# Reshaping a nanobody against a Bacteroidota ester cyclase

The starting design was a 121-residue nanobody that met its target, an ester cyclase from Bacteroidota, mainly through its CDR3 loop. All structures and binding outcomes here are predictions from modeling the interface, and none was measured.

Target sequence: MKKPLLYLLPLASILWSCGGHDPEHDKMMAEHRTMLAADSARHAGMEQMKQAAQRFYDMWMAGKTDGMEEIVGEKFMSHNPIPGITSTGIQQLKDMIALSSSTFTENKVEDMNMTADGDRVIAHYRWKAVNTGSMGEGMPATNKPIDVYSVDILRFENGKVVEHWGYLEEMKMMQQLGMMPGEDPAAKH

Starting nanobody: QVQLQESGGGLVQPGGSLRLSCAASGFTFSDSFMSWVRQAPGEGREWVSTISRNGGTTYYADSVEGRFTIARDNVKNTLYLLMDSLKSDDTAVYYCARSAFSGPGGFYMYWGQGTQVTVSS

This is the structural model for those sequences.
């Protein structure tokens, strides 16, 4: 007894066919696994770029460049070089950091938000510092604090930064440094 | 190589007018805020005026507002300062200045050689 369950063998066979040995199902599962592995690798690559970008800012804020070759490529180029620096490649960045450290002290990066997409990281952050060094010939230090939001774009090749674009709140910074009048909303027309 | 070359200075009587020009090369002019700065004898440099990248926003020191007009021509890579109602206190060397942002921790001003403006009776 009984044979009633044995006469459901076609149903059991149908469940087995639906469960694992349908070639179309197996193909779909293989494609799904491939997509999941690609997504995981892409996510890990983006996190690795963000980690390298964080080291870049840590080095810049500390005014130190030891180990920079681990995260910055030899062919590094900034589209916003510090004026007067004629070096190229990674040496350009090292010279930029050295000059920046002599011009601004008490550097802090706050509110860091990084977005990675493709071969790029977009870093949006708040930069605080004090202008304690000359900002150019005939421009003595102001000793005034600055507090501005900045955006950088960092492009990567082979896990290393190779290009840089930088933008910040330039008018607000000039006002904070006393290089133009601050706007009073009550006085505006 | 960044180059800023001022011209158009000279000797003028009080109440007179001058137009200063600054030819710029060695950088993307339209991507920079541009300023005029002046230095009177025996004094530090004093900010005069700033213009935004597209020329849409202008700023003036209180001492020159209403008398001076800053302008730019991004096709000719030239900055201008139109000076009206000149006073003896406007006597100075006038410098064309480029503000430059260079990433974290970097903000700098370049100056040209300057042009002398002398307002005397």

Residues are numbered sequentially along each chain, without an antibody numbering scheme. In the binder's CDR3, P104 lay against the target's aromatic Y57 and W60, F101 rested along a target strand, and F107 sat in a methionine-rich patch. The binder's F33 in CDR1 and Y59 in CDR2 both met target M171, while framework residues R45, W47 and W111 leaned on target loops.

Each design below made one change to the best design so far and was compared with it.

## 1. P104L

Replacing proline with leucine at CDR3 position 104 sent computed binding up. Proline had touched target Y57 and W60, whereas leucine reached F56 in the same helix. Its backbone kept a hydrogen bond to target W60 and added one to S100. Nearby, binder S99 and F101 gained contact with target M174.

A more flexible hydrophobic residue probably suited this aromatic pocket, and losing proline's rigid ring may have helped the loop settle. The change was carried forward.

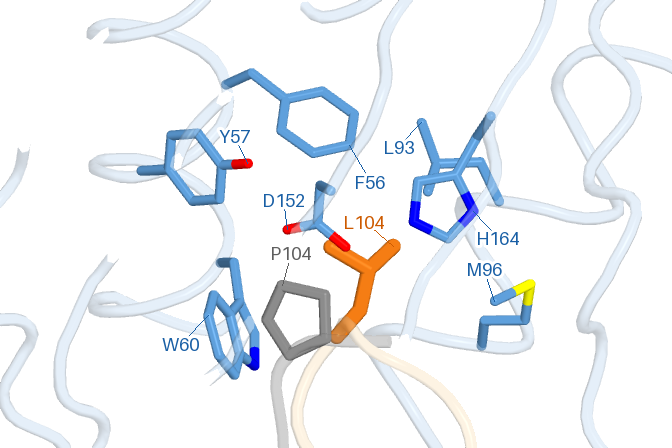
P104L, with the old side chain in gray, the new one in orange, and target residues including F56, Y57 and W60 in blue. Only one of the repeated predictions is pictured each time, with dashes for its possible hydrogen bonds; the text goes by what most predictions agree on, which may be fewer bonds.

## 2. F101R

With arginine in place of CDR3's F101, computed binding went down. The ring had lain against target L168, E170, M173 and M174. Arginine hydrogen-bonded to the backbone of target G166 but left the methionines and formed no salt bridge with E170. The polar gain apparently did not repay the lost hydrophobic contact, and F101 stayed.

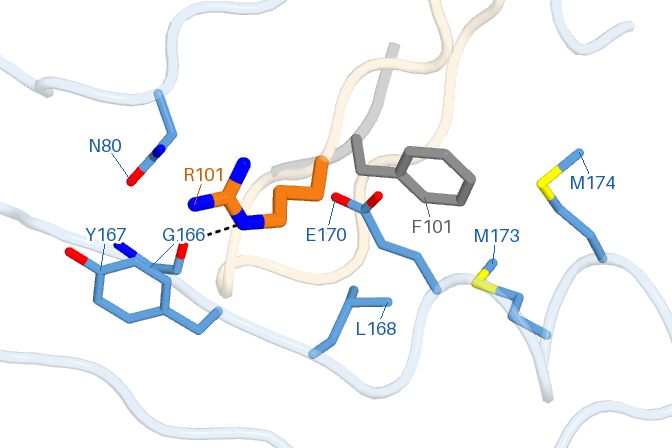
F101R beside target G166, L168, E170, M173 and M174.

## 3. G106T

Computed binding held about steady when CDR3's G106 became threonine. Glycine had only grazed target I82, and threonine made fuller contact with it. There seemed to be room for a small side chain but little reward, so glycine remained.

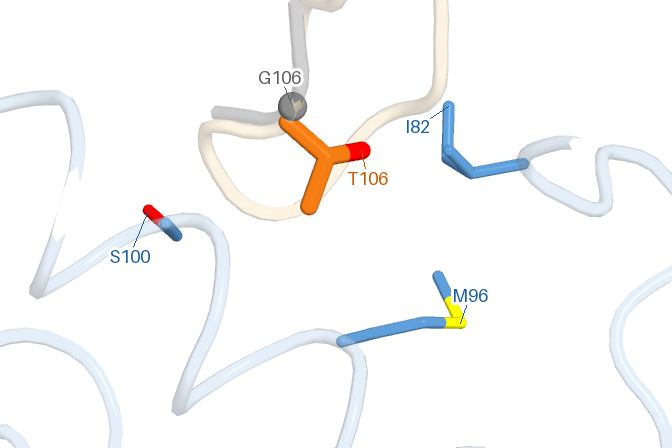
G106T with target I82, M96 and S100.

## 4. T57D

Aspartate at CDR2 position 57 left computed binding about the same. Neither it nor the original threonine made lasting contact with the target, so the new negative charge presumably had no partner. The change was set aside.

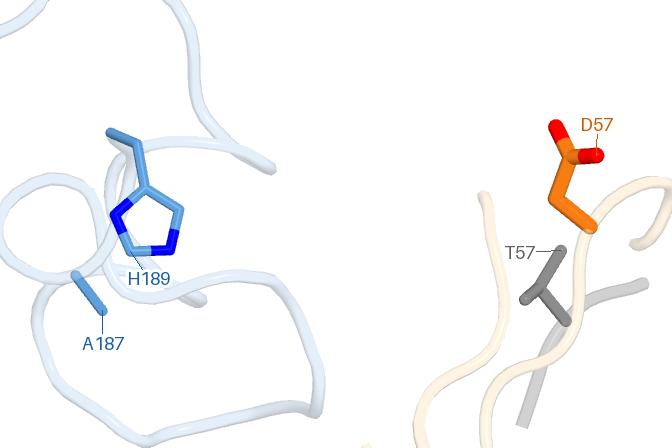
T57D with target A187 and H189.

## 5. T57I

Isoleucine at the same position hardly moved computed binding. It brushed target M171, where threonine had no stable contact, but so light a hydrophobic touch was probably worth little. T57 stayed.

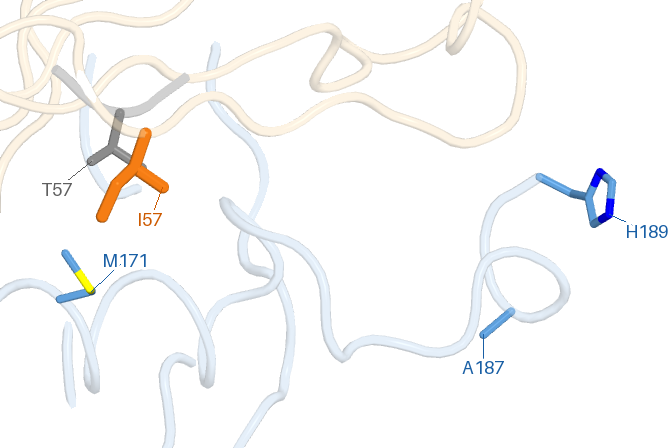
T57I with target M171, A187 and H189.

## 6. Y59F

Turning CDR2's Y59 into phenylalanine made little difference to computed binding. Without its hydroxyl, the ring still lay against target M180 and P181, though it lost M171. The hydroxyl therefore looked dispensable, but the change was not adopted.

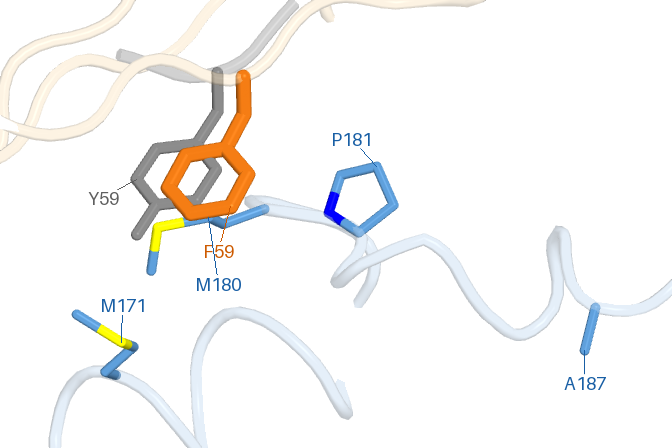
Y59F beside target M171, M180 and P181.

## 7. F107D

When CDR3's F107 became aspartate, computed binding went down sharply. Phenylalanine had nestled among target F104, M135, M173, M174 and L177. Aspartate kept F104 and M173 and met target W127, but lost the rest. Binder L104 also lost its backbone hydrogen bond to target W60.

Burying a short, charged side chain among oily ones strips it of water without supplying a countercharge, which likely explains the size of the drop. F107 was retained.

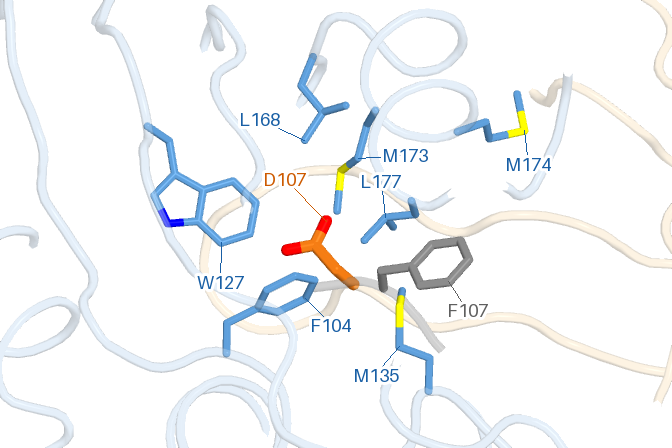
F107D among target F104, W127, M135, M173, M174 and L177.

## 8. R53H

Swapping CDR2's R53 for histidine left computed binding roughly level. Arginine had formed a salt bridge with target E170, while histidine made no persistent contact. The bridge evidently added little, as often happens when water competes for the charges. Arginine stayed.

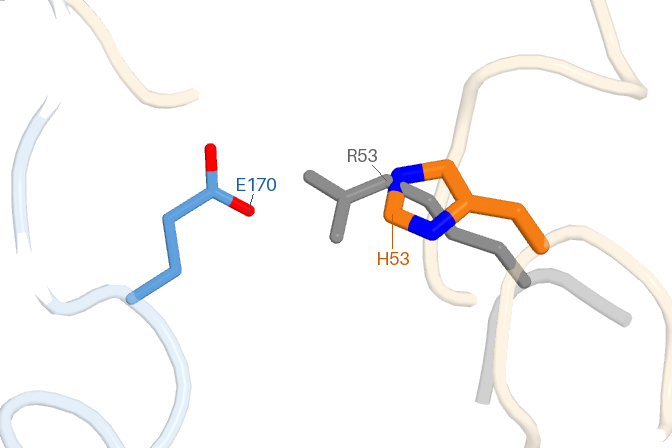
R53H with target E170.

## 9. T57Q

Glutamine at CDR2 position 57 brought no real shift in computed binding. Like isoleucine, it only skimmed target M171, which threonine had not steadily reached. Charged, hydrophobic and polar replacements had now all fared alike, and threonine remained.

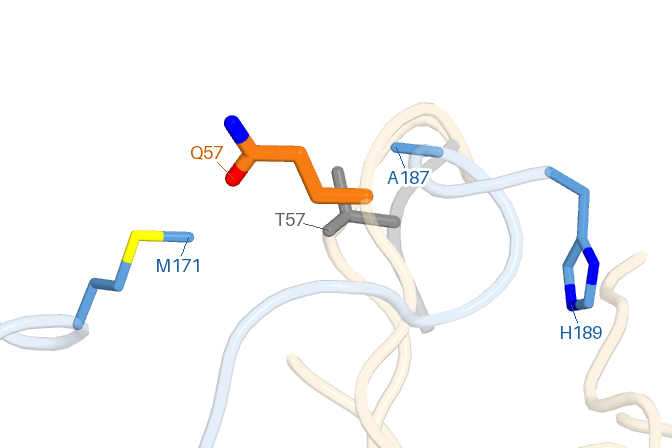
T57Q with target M171, A187 and H189.

## 10. Y108Q

Computed binding went up when glutamine replaced CDR3's Y108. Tyrosine had lain along target M135 and G136, hydrogen-bonding to the backbone of E137. Glutamine kept M135, touched target I82 and L99, and hydrogen-bonded to T103.

The slimmer side chain may have fitted better between the target's loops and helix, with its carbons against hydrophobic neighbors and its amide near a polar partner. Q108 joined L104 in the best design so far.

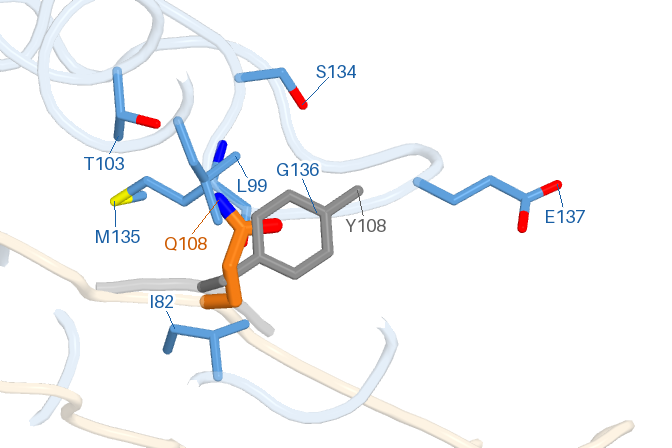
Y108Q among target I82, L99, T103, M135 and E137.

## 11. F33Y

Tyrosine in place of CDR1's F33 left computed binding about where it was. Its contacts spread from target M171 to E170 and M174 as well, while binder Q108 lost its hydrogen bond to target T103. The gain and loss may have canceled, or both may have been minor. F33 was kept.

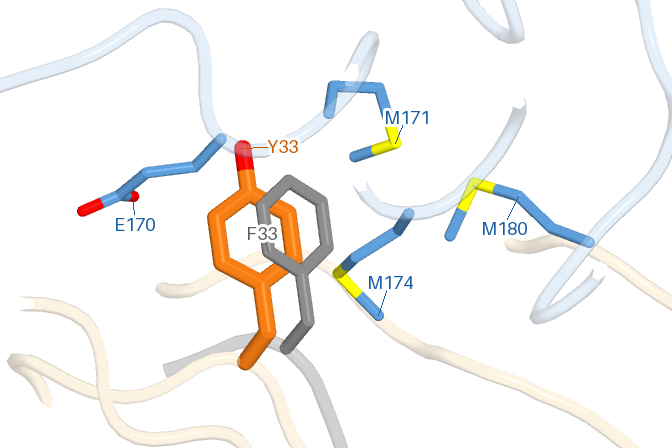
F33Y beside target E170, M171 and M174.

## 12. L104Y

Changing CDR3's L104 to tyrosine brought computed binding down. Tyrosine preserved leucine's contacts with target F56, W60 and H164, along with the backbone hydrogen bonds, and added target Y57, L93 and D152.

Touching more of the target did not help here. The rigid ring may have crowded the pocket or buried its hydroxyl without a good partner. Leucine stayed.

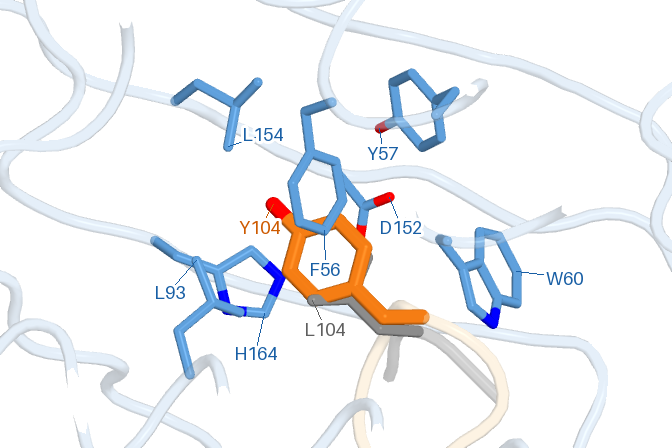
L104Y among target F56, Y57, W60, L93, D152 and H164.

## 13. S102A

With alanine at CDR3 position 102, computed binding was essentially unchanged. It touched target P81 and I82 just as serine had. Binder G103 gained a backbone hydrogen bond with target N80, while binder Q108 lost its bond to target T103. Serine's hydroxyl appeared unnecessary, though S102 remained.

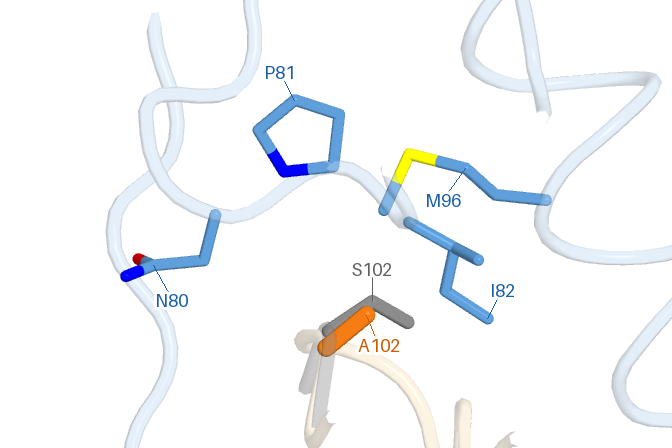
S102A beside target N80, P81 and I82.

## 14. S102Q

Glutamine at that same position sent computed binding down. Beyond serine's contacts, it reached target M96 and hydrogen-bonded to S78 and the backbone of N80. Meanwhile, binder S99 lost target M174, and binder Q108 lost its bond to target T103.

Each of those losses had also occurred without a penalty in other designs, so the contacts do not clearly explain the drop. Since alanine was tolerated, size may have been the problem. The change was discarded.

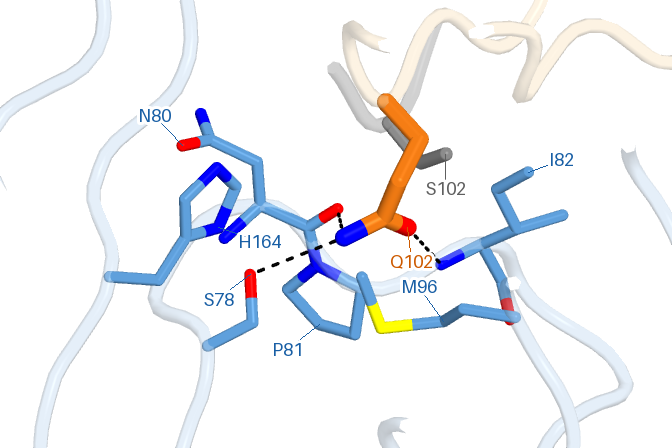
S102Q among target S78, N80, P81, I82 and M96.

## 15. Y59G

Replacing CDR2's Y59 with glycine drove computed binding up sharply. Tyrosine had pressed against target M180 and P181, whereas glycine scarcely met that loop. Elsewhere, binder R45 gained a backbone hydrogen bond with target G138 and contact with M139, and binder T57 reached target M171. Binder W47 gave up target P181 and its hydrogen bond to M179.

Phenylalanine had made little difference here, so the ring itself may have been an obstacle whose removal let the surfaces settle together. Glycine's backbone flexibility could also have helped. G59 was carried forward.

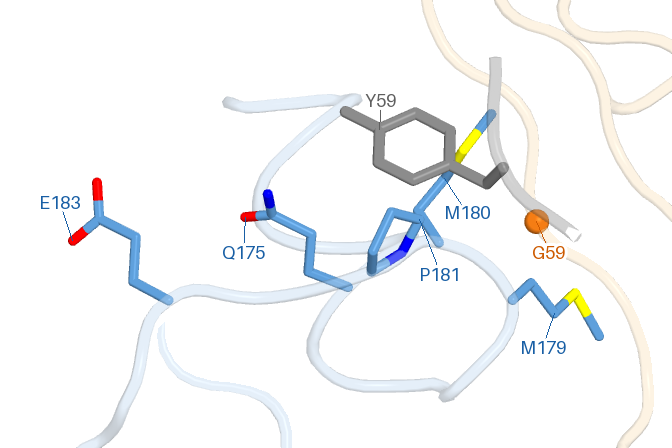
Y59G beside target M179, M180 and P181.

## 16. L104M

Computed binding stayed about level when methionine replaced CDR3's L104. Both touched target F56, W60 and H164. Methionine traded target Y57 and D152 for L93 and added a backbone hydrogen bond to W60. The pocket seemed to accept either medium-sized hydrophobic side chain, and leucine was retained.

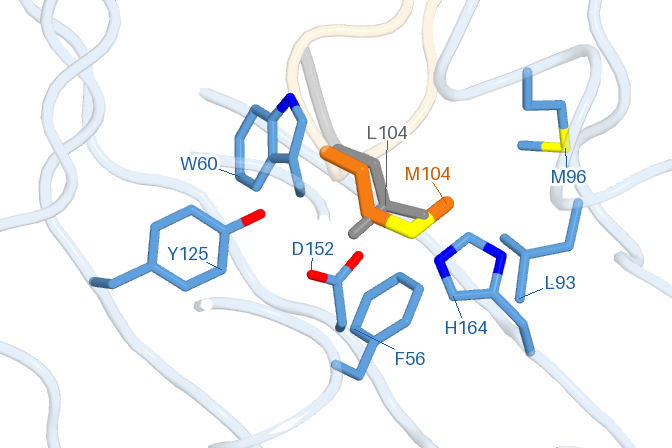
L104M among target F56, W60, L93, D152 and H164.

## The final design

The best design overall combined P104L, Y108Q and Y59G. Its computed binding was far above that of the start, and its interface was predicted with confidence.

Final nanobody: QVQLQESGGGLVQPGGSLRLSCAASGFTFSDSFMSWVRQAPGEGREWVSTISRNGGTTGYADSVEGRFTIARDNVKNTLYLLMDSLKSDDTAVYYCARSAFSGLGGFQMYWGQGTQVTVSS

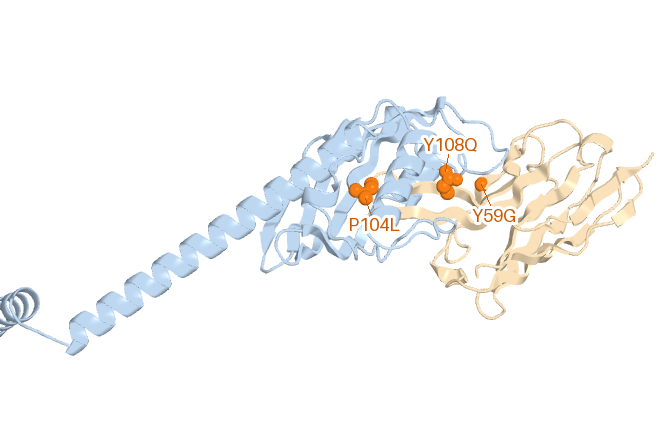
The whole final complex, with the target in pale blue, the binder in pale orange, and side chains that differ from the start as orange spheres.

## What this target wants from a binder

The predictions favor a CDR3 anchored by hydrophobic side chains. On the binder, that means phenylalanine at 101 and 107 against the patch around target M173 and M174, and leucine or methionine at 104 beside target F56 and W60. They also favor glutamine over tyrosine at binder position 108, a small residue at 102, and glycine over an aromatic ring at 59. Framework residues R45, W47 and W111 supplied further contacts but were never varied, while the changes tried at binder positions 33, 53, 57 and 106 mattered little.

The predictions argue against charge at binder positions 101 and 107, proline or tyrosine at 104, and a long side chain such as glutamine at 102. Extra contacts alone were a poor guide: the largest rise in computed binding came from removing a side chain.